# Shaping a minibinder against a DUF4327 family protein

## The starting design and how it sits

The starting design is a helical minibinder of 93 residues that lays its fourth and fifth helices against a DUF4327 family protein from Oscillatoriophycideae. All structures and binding effects described here are inferred by computation, not observed.

Target: MKSTQYSLTVIQAQVYQLVHEGIVSREQRIYTLWKHMSAWEWCRIEQELEKSNFLLRDCIGDLIGWEG

Starting design: NLDRLSRRDWRLIMRVLRKFSKKDQRIFREILKRFQSELRSFLRRLVRAVRRGDAEKAERLAKSKIDEFHNDLSDDEVIVLIRVFQRLILAAQ

Folding the sequences together gives this model.
């Protein structure tokens, strides 16, 4: 129930790991991340991404960097 | 007929949808018009899983349906569907 479970840095690290493992790619849209999360987790992540000015239609590479 | 959404089911869906922006409400209504019986049948299955407290089934249903529709919808339409489905799932919790 606490709203501080996810920070931008934590989200970026989690997503970077998903890319490293080949589960998603930098070319995919940020919203595709929802498939790998519960409804509650995605709700928190979506809120934090919005606060940080990321659009869900943007690429994952925009979130974690295109390096690679 | 038998797959028709009940008045109670519609009340839950409309309660969720009413909290969205007018733009997102319009997008959802246009998707509903375009896929009428298929989306209504799916929504019935989703809402029933939600009301029974079967969150795992509800999430599986929602994720599978988005994968099925993905190629027929724009990114903005997919985002609205994800939001509606997730809010319905959260409404049961």
């Amino acid at each position: 129930m606490k709203s501080t479970q996810y920070s931008l840095t934590v989200i970026q690290a989690q997503v970077y790991q998903l890319v490293h493992e080949g589960i998603v790619s930098r070319e995919q849209r940020i919203y595709t991340l929802w498939k790998h999360m519960s409804a509650w987790e995605w709700c928190r992540i979506e809120q934090e991404l919005e606060k940080s000015n990321f659009l869900l239609r943007d690429c994952i590479g925009d979130l974690i960097g295109w390096e690679g | 007929n038998l797959d028709r959404l009940s008045r109670r089911d519609w009340r839950l869906i409309m309660r969720v949808l009413r909290k969205f922006s007018k733009k997102d409400q319009r997008i959802f209504r246009e998707i509903l018009k375009r896929f009428q019986s298929e989306l209504r049948s799916f929504l019935r299955r989703l809402v029933r899983a939600v009301r029974r407290g079967d969150a795992e089934k509800a999430e599986r249903l929602a994720k599978s349906k988005i994968d099925e529709f993905h190629n027929d919808l724009s990114d903005d339409e997919v985002i609205v569907l994800i939001r509606v489905f997730q809010r319905l799932i959260l409404a049961a919790q």

The fourth helix runs past the target's Trp34 and Lys35 to Ser38 and Ala39. The fifth covers the target's Tyr31, Trp34 and Trp42 and ends near Trp40 and Cys43. Salt bridges reach the target's Arg29, Lys35, Glu46 and Arg57. Throughout, mutated residues belong to the binder and their contact partners to the target.

## The Ala39 backbone and the aromatic patch

The first trial changes Glu59 to Phe and Ile82 to Leu. Glu59 rests on the target's Ser38 and Ala39 and hydrogen-bonds to the Ala39 backbone, while Ile82 lies against Tyr31 and Trp34. The variant is dropped, as it is predicted to bind far worse. No reliable pose emerges. Phenylalanine cannot make glutamate's hydrogen bond, but either mutation could be responsible.

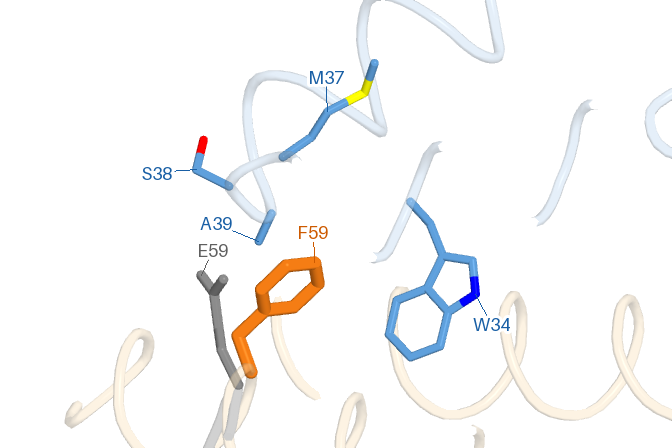
Glu59 to Phe near target Ser38 and Ala39, with the old side chain gray, the new one orange and target residues blue. The close-ups each come from a single predicted structure, whose polar contacts are dashed; the description keeps to bonds found in a majority of the models.

The second trial changes Ile82 to Val, at the same aromatic pair, and Arg87 to Lys, where arginine grazes the target's Cys43. Predicted affinity goes down. Lys87 stays just as peripheral, but Val82 keeps only Trp34, suggesting that valine is too short to span both rings.

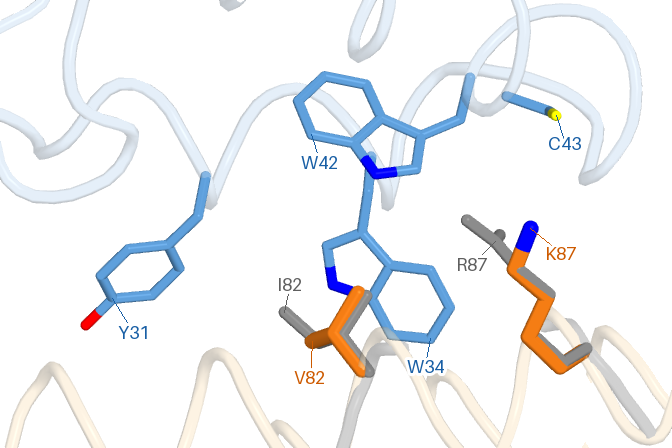
Ile82 to Val and Arg87 to Lys, with target Tyr31, Trp34 and Cys43.

The third trial combines Glu59 to Tyr, beside Ala39, with Ile79 to Met. Ile79 contacts the target's Tyr31, Leu56 and Arg57. Built from the starting design, this variant is much the weaker binder in the prediction. Its placement is again uncertain. A ring may fit poorly at position 59, or flexible methionine may pack less firmly than isoleucine.

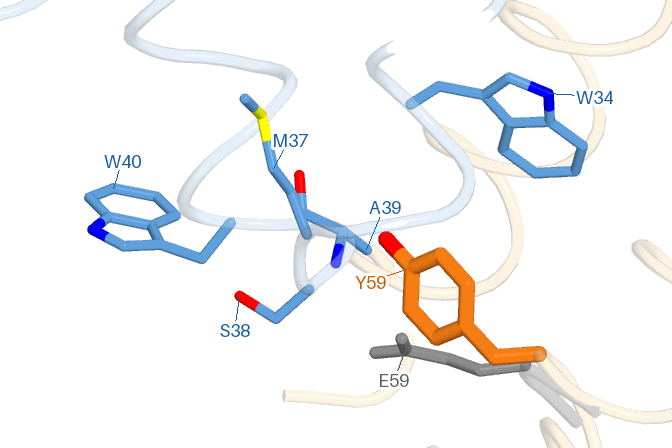
Glu59 to Tyr, laid onto the earlier design's pose, near target Ser38 and Ala39.

## The rim and the flanks of Tyr31 and Trp34

The fourth trial changes Lys63 to Gln and Leu90 to Phe. Lys63 lies along the target's Trp34 and Lys35 and hydrogen-bonds to the backbone of Lys35 and Met37; Leu90 touches Ala39, Trp40 and Cys43. Computed binding trails that of the starting design. Gln63 keeps the packing without the hydrogen bonds, and Phe90 loses Ala39. The larger ring may sit awkwardly, although the two effects cannot be separated.

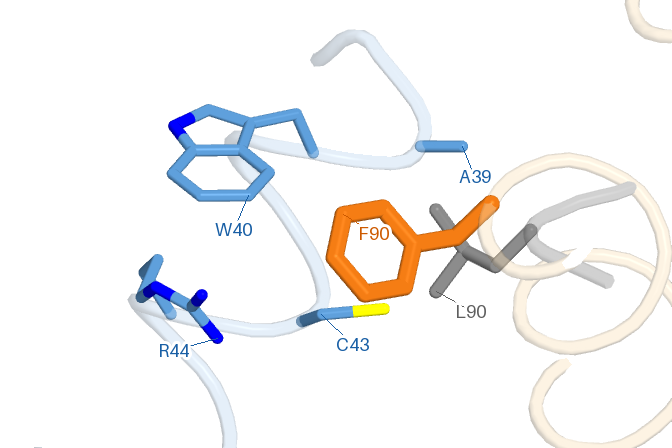
Leu90 to Phe beside target Ala39, Trp40 and Cys43.

The fifth trial makes Ile66 to Val and Asp75 to Gly. Ile66 touches the target's Trp34, and Asp75 forms a salt bridge with Arg29 and a hydrogen bond with Tyr31. The binder bearing both is predicted to underperform the starting design. Val66 still reaches Trp34, whereas Gly75 only brushes Tyr31, so the lost polar bonds are the likelier cause.

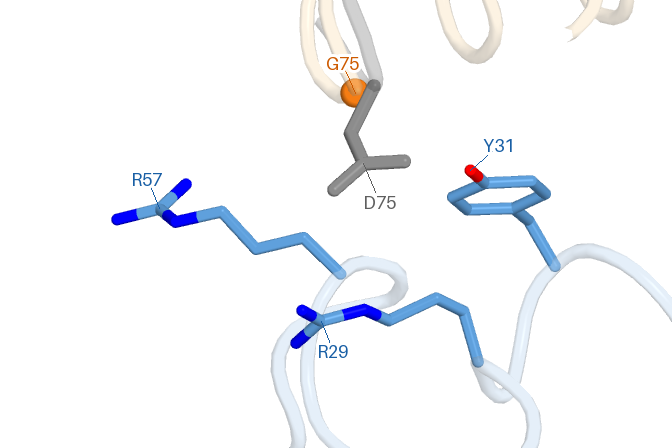
Asp75 to Gly near target Arg29 and Tyr31.

The sixth trial pairs Glu59 to Gln, at the Ala39 backbone, with Ile82 to Tyr, against Tyr31 and Trp34. This variant is set aside, with far worse predicted binding. The model finds no dependable pose. Glutamine removes the charge and tyrosine may crowd the target's rings, but neither explanation can be checked.

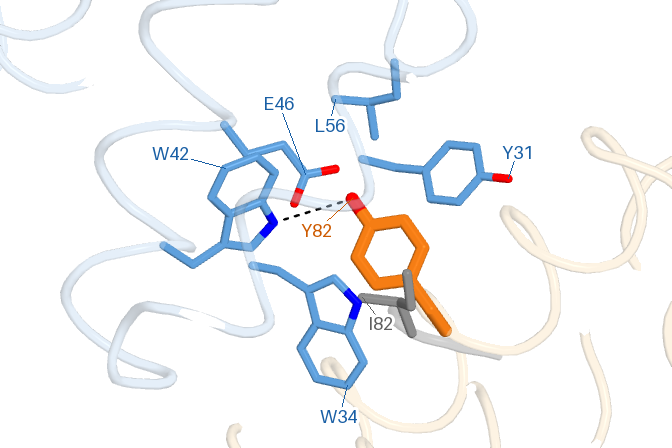
Ile82 to Tyr among target Tyr31, Trp34 and Trp42.

The seventh trial makes Lys63 to Arg, beside Trp34 and Lys35, and Ile79 to Leu, beside Tyr31, Leu56 and Arg57. Predicted affinity falls. Arg63 preserves lysine's contacts, but Leu79 no longer reaches Arg57, and the binder's Gln86 slips off Trp34. Isoleucine's branching may suit position 79 better.

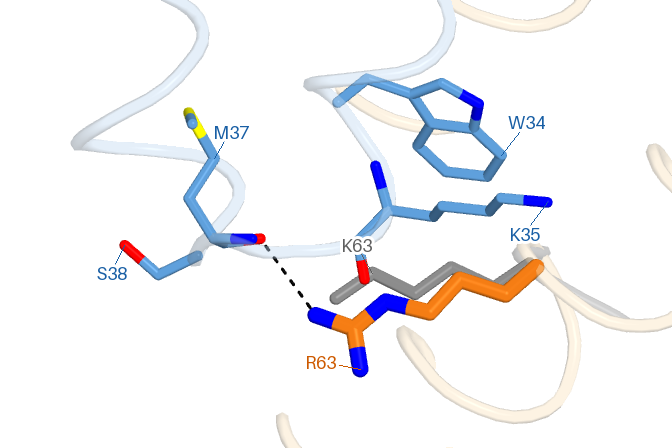
Lys63 to Arg beside target Trp34, Lys35 and Met37.

The eighth trial changes Lys63 to Glu, again next to the target's Lys35, and Val78 to Ala, where valine touches Tyr31. Compared with the starting design, the variant is the stronger binder in the model, and both mutations are carried forward. Both positions keep their packing partners, though the backbone hydrogen bonds from 63 disappear. Removing a positive charge beside Lys35 may help, but glutamine did that too in a pair that fared worse, and Ala78 may deserve the credit.

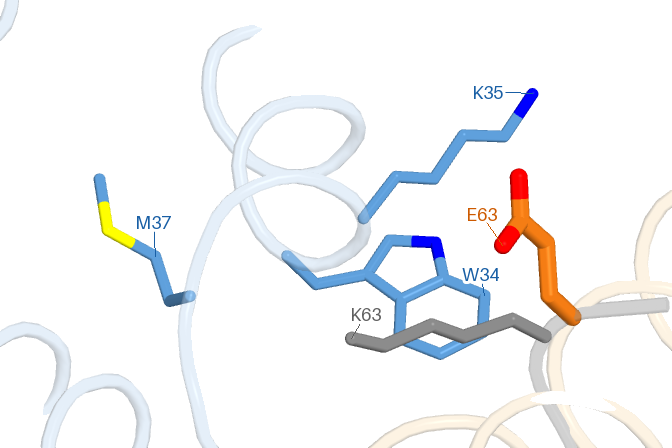
Lys63 to Glu beside target Trp34 and Lys35.

## The surface around Trp42 and Ala39

The ninth trial combines Ile66 to Val, on Trp34, with Arg83 to Leu. Arg83 forms a salt bridge with the target's Glu46. Predicted binding falls far behind that of the best design so far. Val66 retains its contact, and Leu83 packs against Trp42, Glu46 and Leu56. The added packing probably cannot repay leaving a carboxylate without its partner.

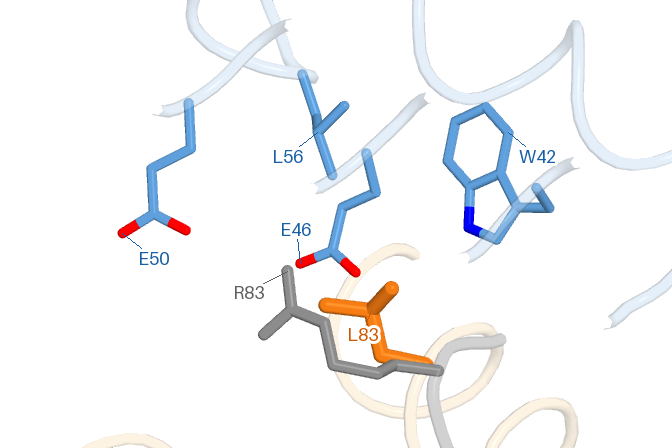
Arg83 to Leu near target Trp42, Glu46 and Leu56.

The tenth trial changes Phe69 to Ile and Gln86 to Asn. Phe69 has no steady target contact, while Gln86 touches Trp34, Ala39 and Trp42. The variant is expected to perform much like the best design so far and is not kept. Ile69 stays out of contact and Asn86 keeps only Ala39, suggesting that glutamine's reach to the tryptophans contributes little.

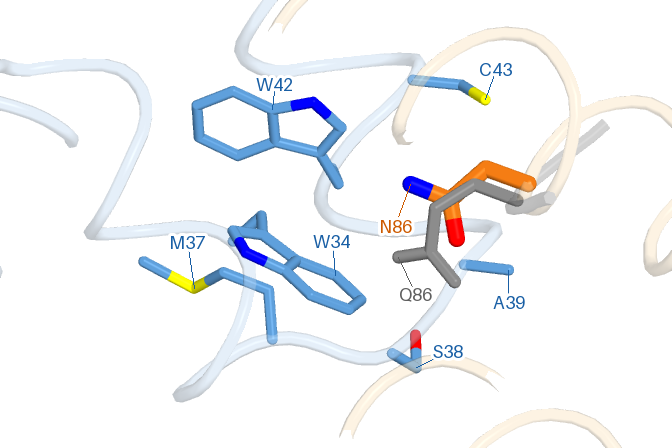
Gln86 to Asn near target Trp34, Ala39 and Trp42.

The eleventh trial makes Glu63 to His, against Trp34 and Lys35, and Gln86 to Ser, between Ala39 and the two tryptophans. The variant is predicted to bind better and becomes the best design so far. His63 keeps both partners and Ser86 scarcely touches the target, while the binder's Ile82 gains Trp42 and Glu59 regains packing on Ser38. A small residue at 86 may let its neighbours settle closer, or histidine's ring may suit Trp34.

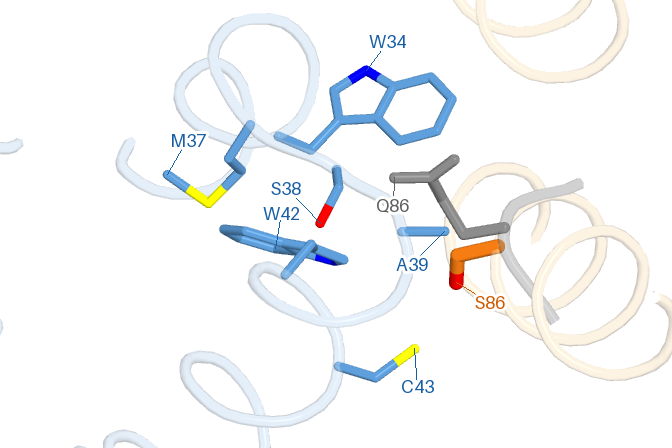
Gln86 to Ser near target Ala39, Trp42 and Cys43.

The twelfth trial changes Ser41 to Pro, in the binder's third helix and without steady target contact, and Glu59 to Asp, beside Ser38 and Ala39. Predicted affinity drops. Asp59 keeps the backbone hydrogen bond but loses packing on Ala39. Its shorter reach may matter, though proline could equally disturb its own helix.

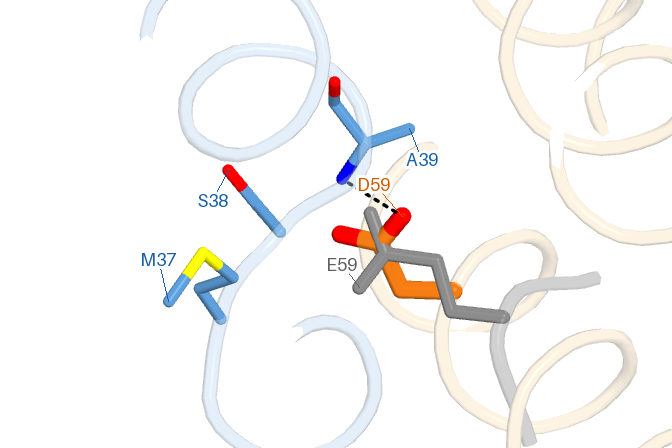
Glu59 to Asp beside target Ser38 and Ala39.

## The Trp34 face

The thirteenth trial makes His63 to Phe, on Trp34 and Lys35, and Ile82 to Gln, where isoleucine now touches Tyr31, Trp34 and Trp42. Against the best design so far, this is much the weaker binder by computation. Phe63 keeps its partners. Gln82 hydrogen-bonds to the Tyr31 backbone but packs only against Trp34, so a polar amide is probably a poor substitute among these rings.

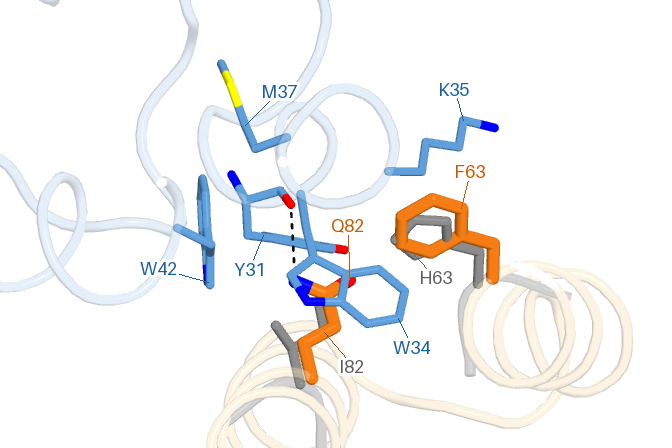
Ile82 to Gln and His63 to Phe, with target Tyr31, Trp34, Lys35 and Trp42.

The fourteenth trial changes Asp67 to Ser and Ile82 to Thr. Asp67 forms a salt bridge with the target's Lys35, and Ile82 spans the three rings. Modelled binding lags far behind the best design so far. Ser67 hardly reaches Lys35, and Thr82 keeps only Trp34. Both the lost charge pair and the reduced hydrophobic cover plausibly contribute.

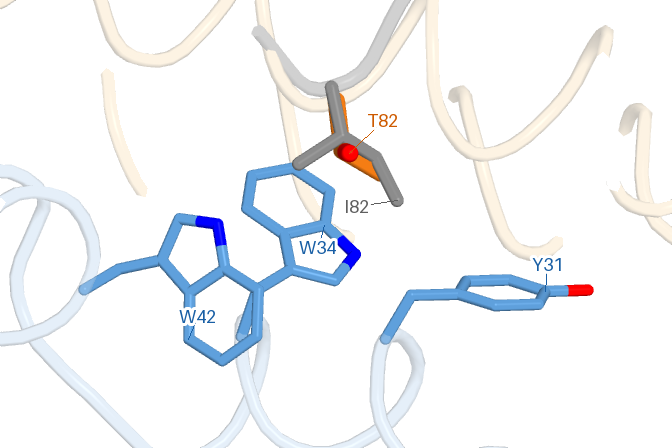
Ile82 to Thr near target Tyr31, Trp34 and Trp42.

## The Trp40 edge and the Tyr31 side

The fifteenth trial makes Ser37 to Gly, which has no steady target contact, and Leu90 to Ala, where leucine touches Trp40 and Cys43. The variant is predicted to perform about as well as the best design so far, which stays in place. Gly37 remains out of contact and Ala90 merely skims the target, suggesting that this edge supplies little affinity.

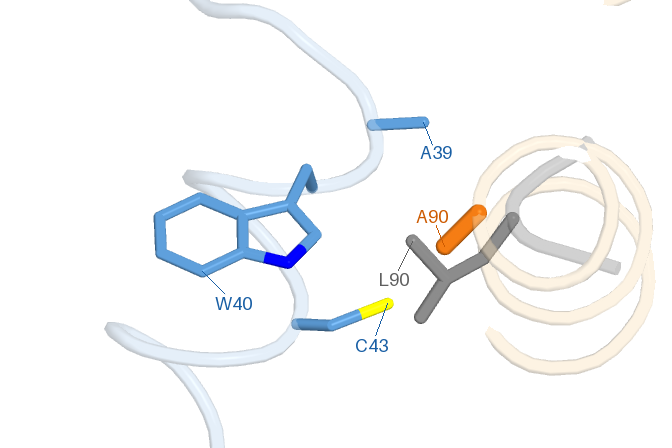
Leu90 to Ala beside target Ala39, Trp40 and Cys43.

The sixteenth trial changes Ile79 to Ser and Phe85 to Tyr. Ile79 contacts Tyr31, Leu56 and Arg57, and Phe85 touches Trp34. The variant is discarded, with far worse predicted binding. Tyr85 still meets Trp34, but Ser79 retains only Leu56. Serine is probably too small and polar to fill this site.

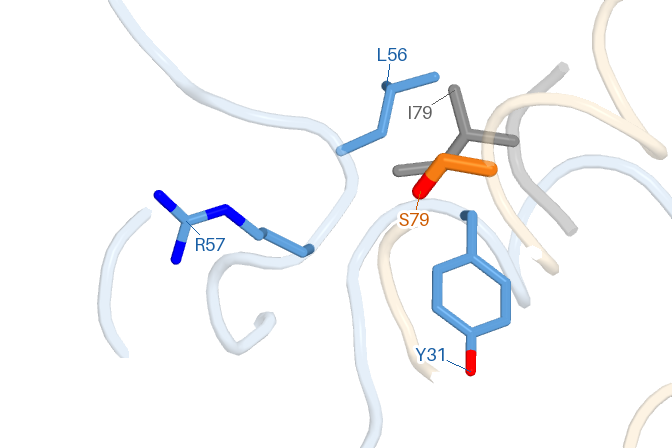
Ile79 to Ser near target Tyr31, Leu56 and Arg57.

The seventeenth trial combines Ile66 to Gly, on Trp34, with Leu90 to Val, on Trp40 and Cys43. Predicted affinity stays about the same, and neither mutation is retained. Gly66 nearly loses Trp34, Val90 trades Cys43 for Ala39, and the binder's Arg83 gains a salt bridge to the target's Glu50. Position 66 appears tolerant, although that new bridge could mask a cost.

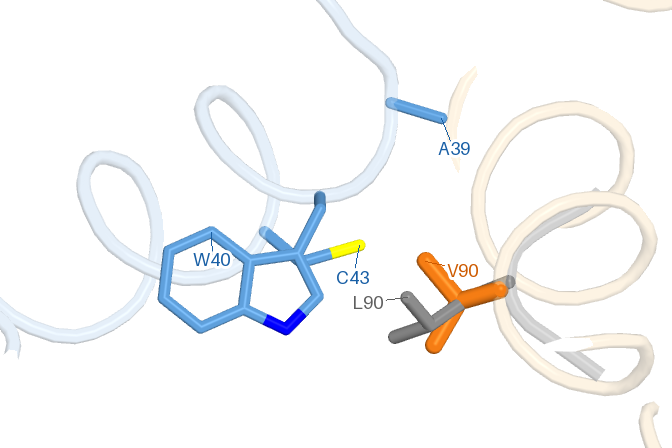
Leu90 to Val beside target Ala39, Trp40 and Cys43.

## What the target wants from a binder

The best design overall comes from the eleventh trial and differs from the start by Lys63 to His, Val78 to Ala and Gln86 to Ser. It is predicted to bind far better than the starting design, with a confidently modelled interface.

Final design: NLDRLSRRDWRLIMRVLRKFSKKDQRIFREILKRFQSELRSFLRRLVRAVRRGDAEKAERLAHSKIDEFHNDLSDDEAIVLIRVFSRLILAAQ

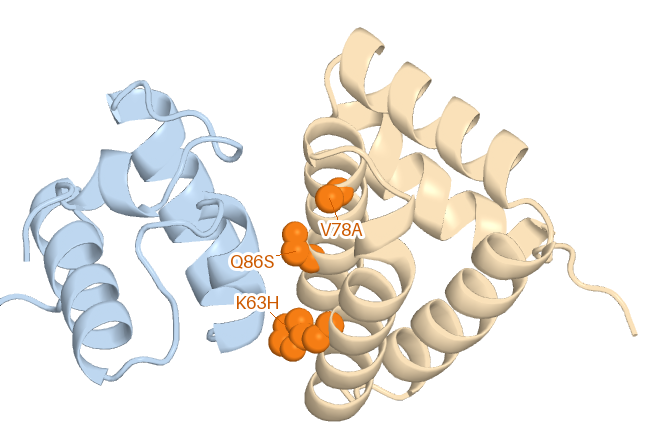
The final complex, with the target pale blue, the binder pale orange and side chains that differ from the start as orange spheres.

Because mutations were always paired, assignments to single positions remain inferences. The predictions favor isoleucine at binder positions 79 and 82, covering the target's Tyr31, Trp34, Trp42 and Leu56. Every variant replacing either fares worse, even with similar hydrophobic residues. Around this core they favor complementary charges, with the binder's Asp67 facing Lys35, Asp75 facing Arg29 and Arg83 facing Glu46, and they favor Glu59 at the Ala39 backbone.

The preferred combination also has histidine at 63 and small side chains at 78 and 86, while positions 66 and 90 appear to tolerate trimming. The predictions argue against polar or bulky replacements for the two core isoleucines, aromatic rings at 59 and perhaps 90, and giving up a salt bridge for extra hydrophobic contact.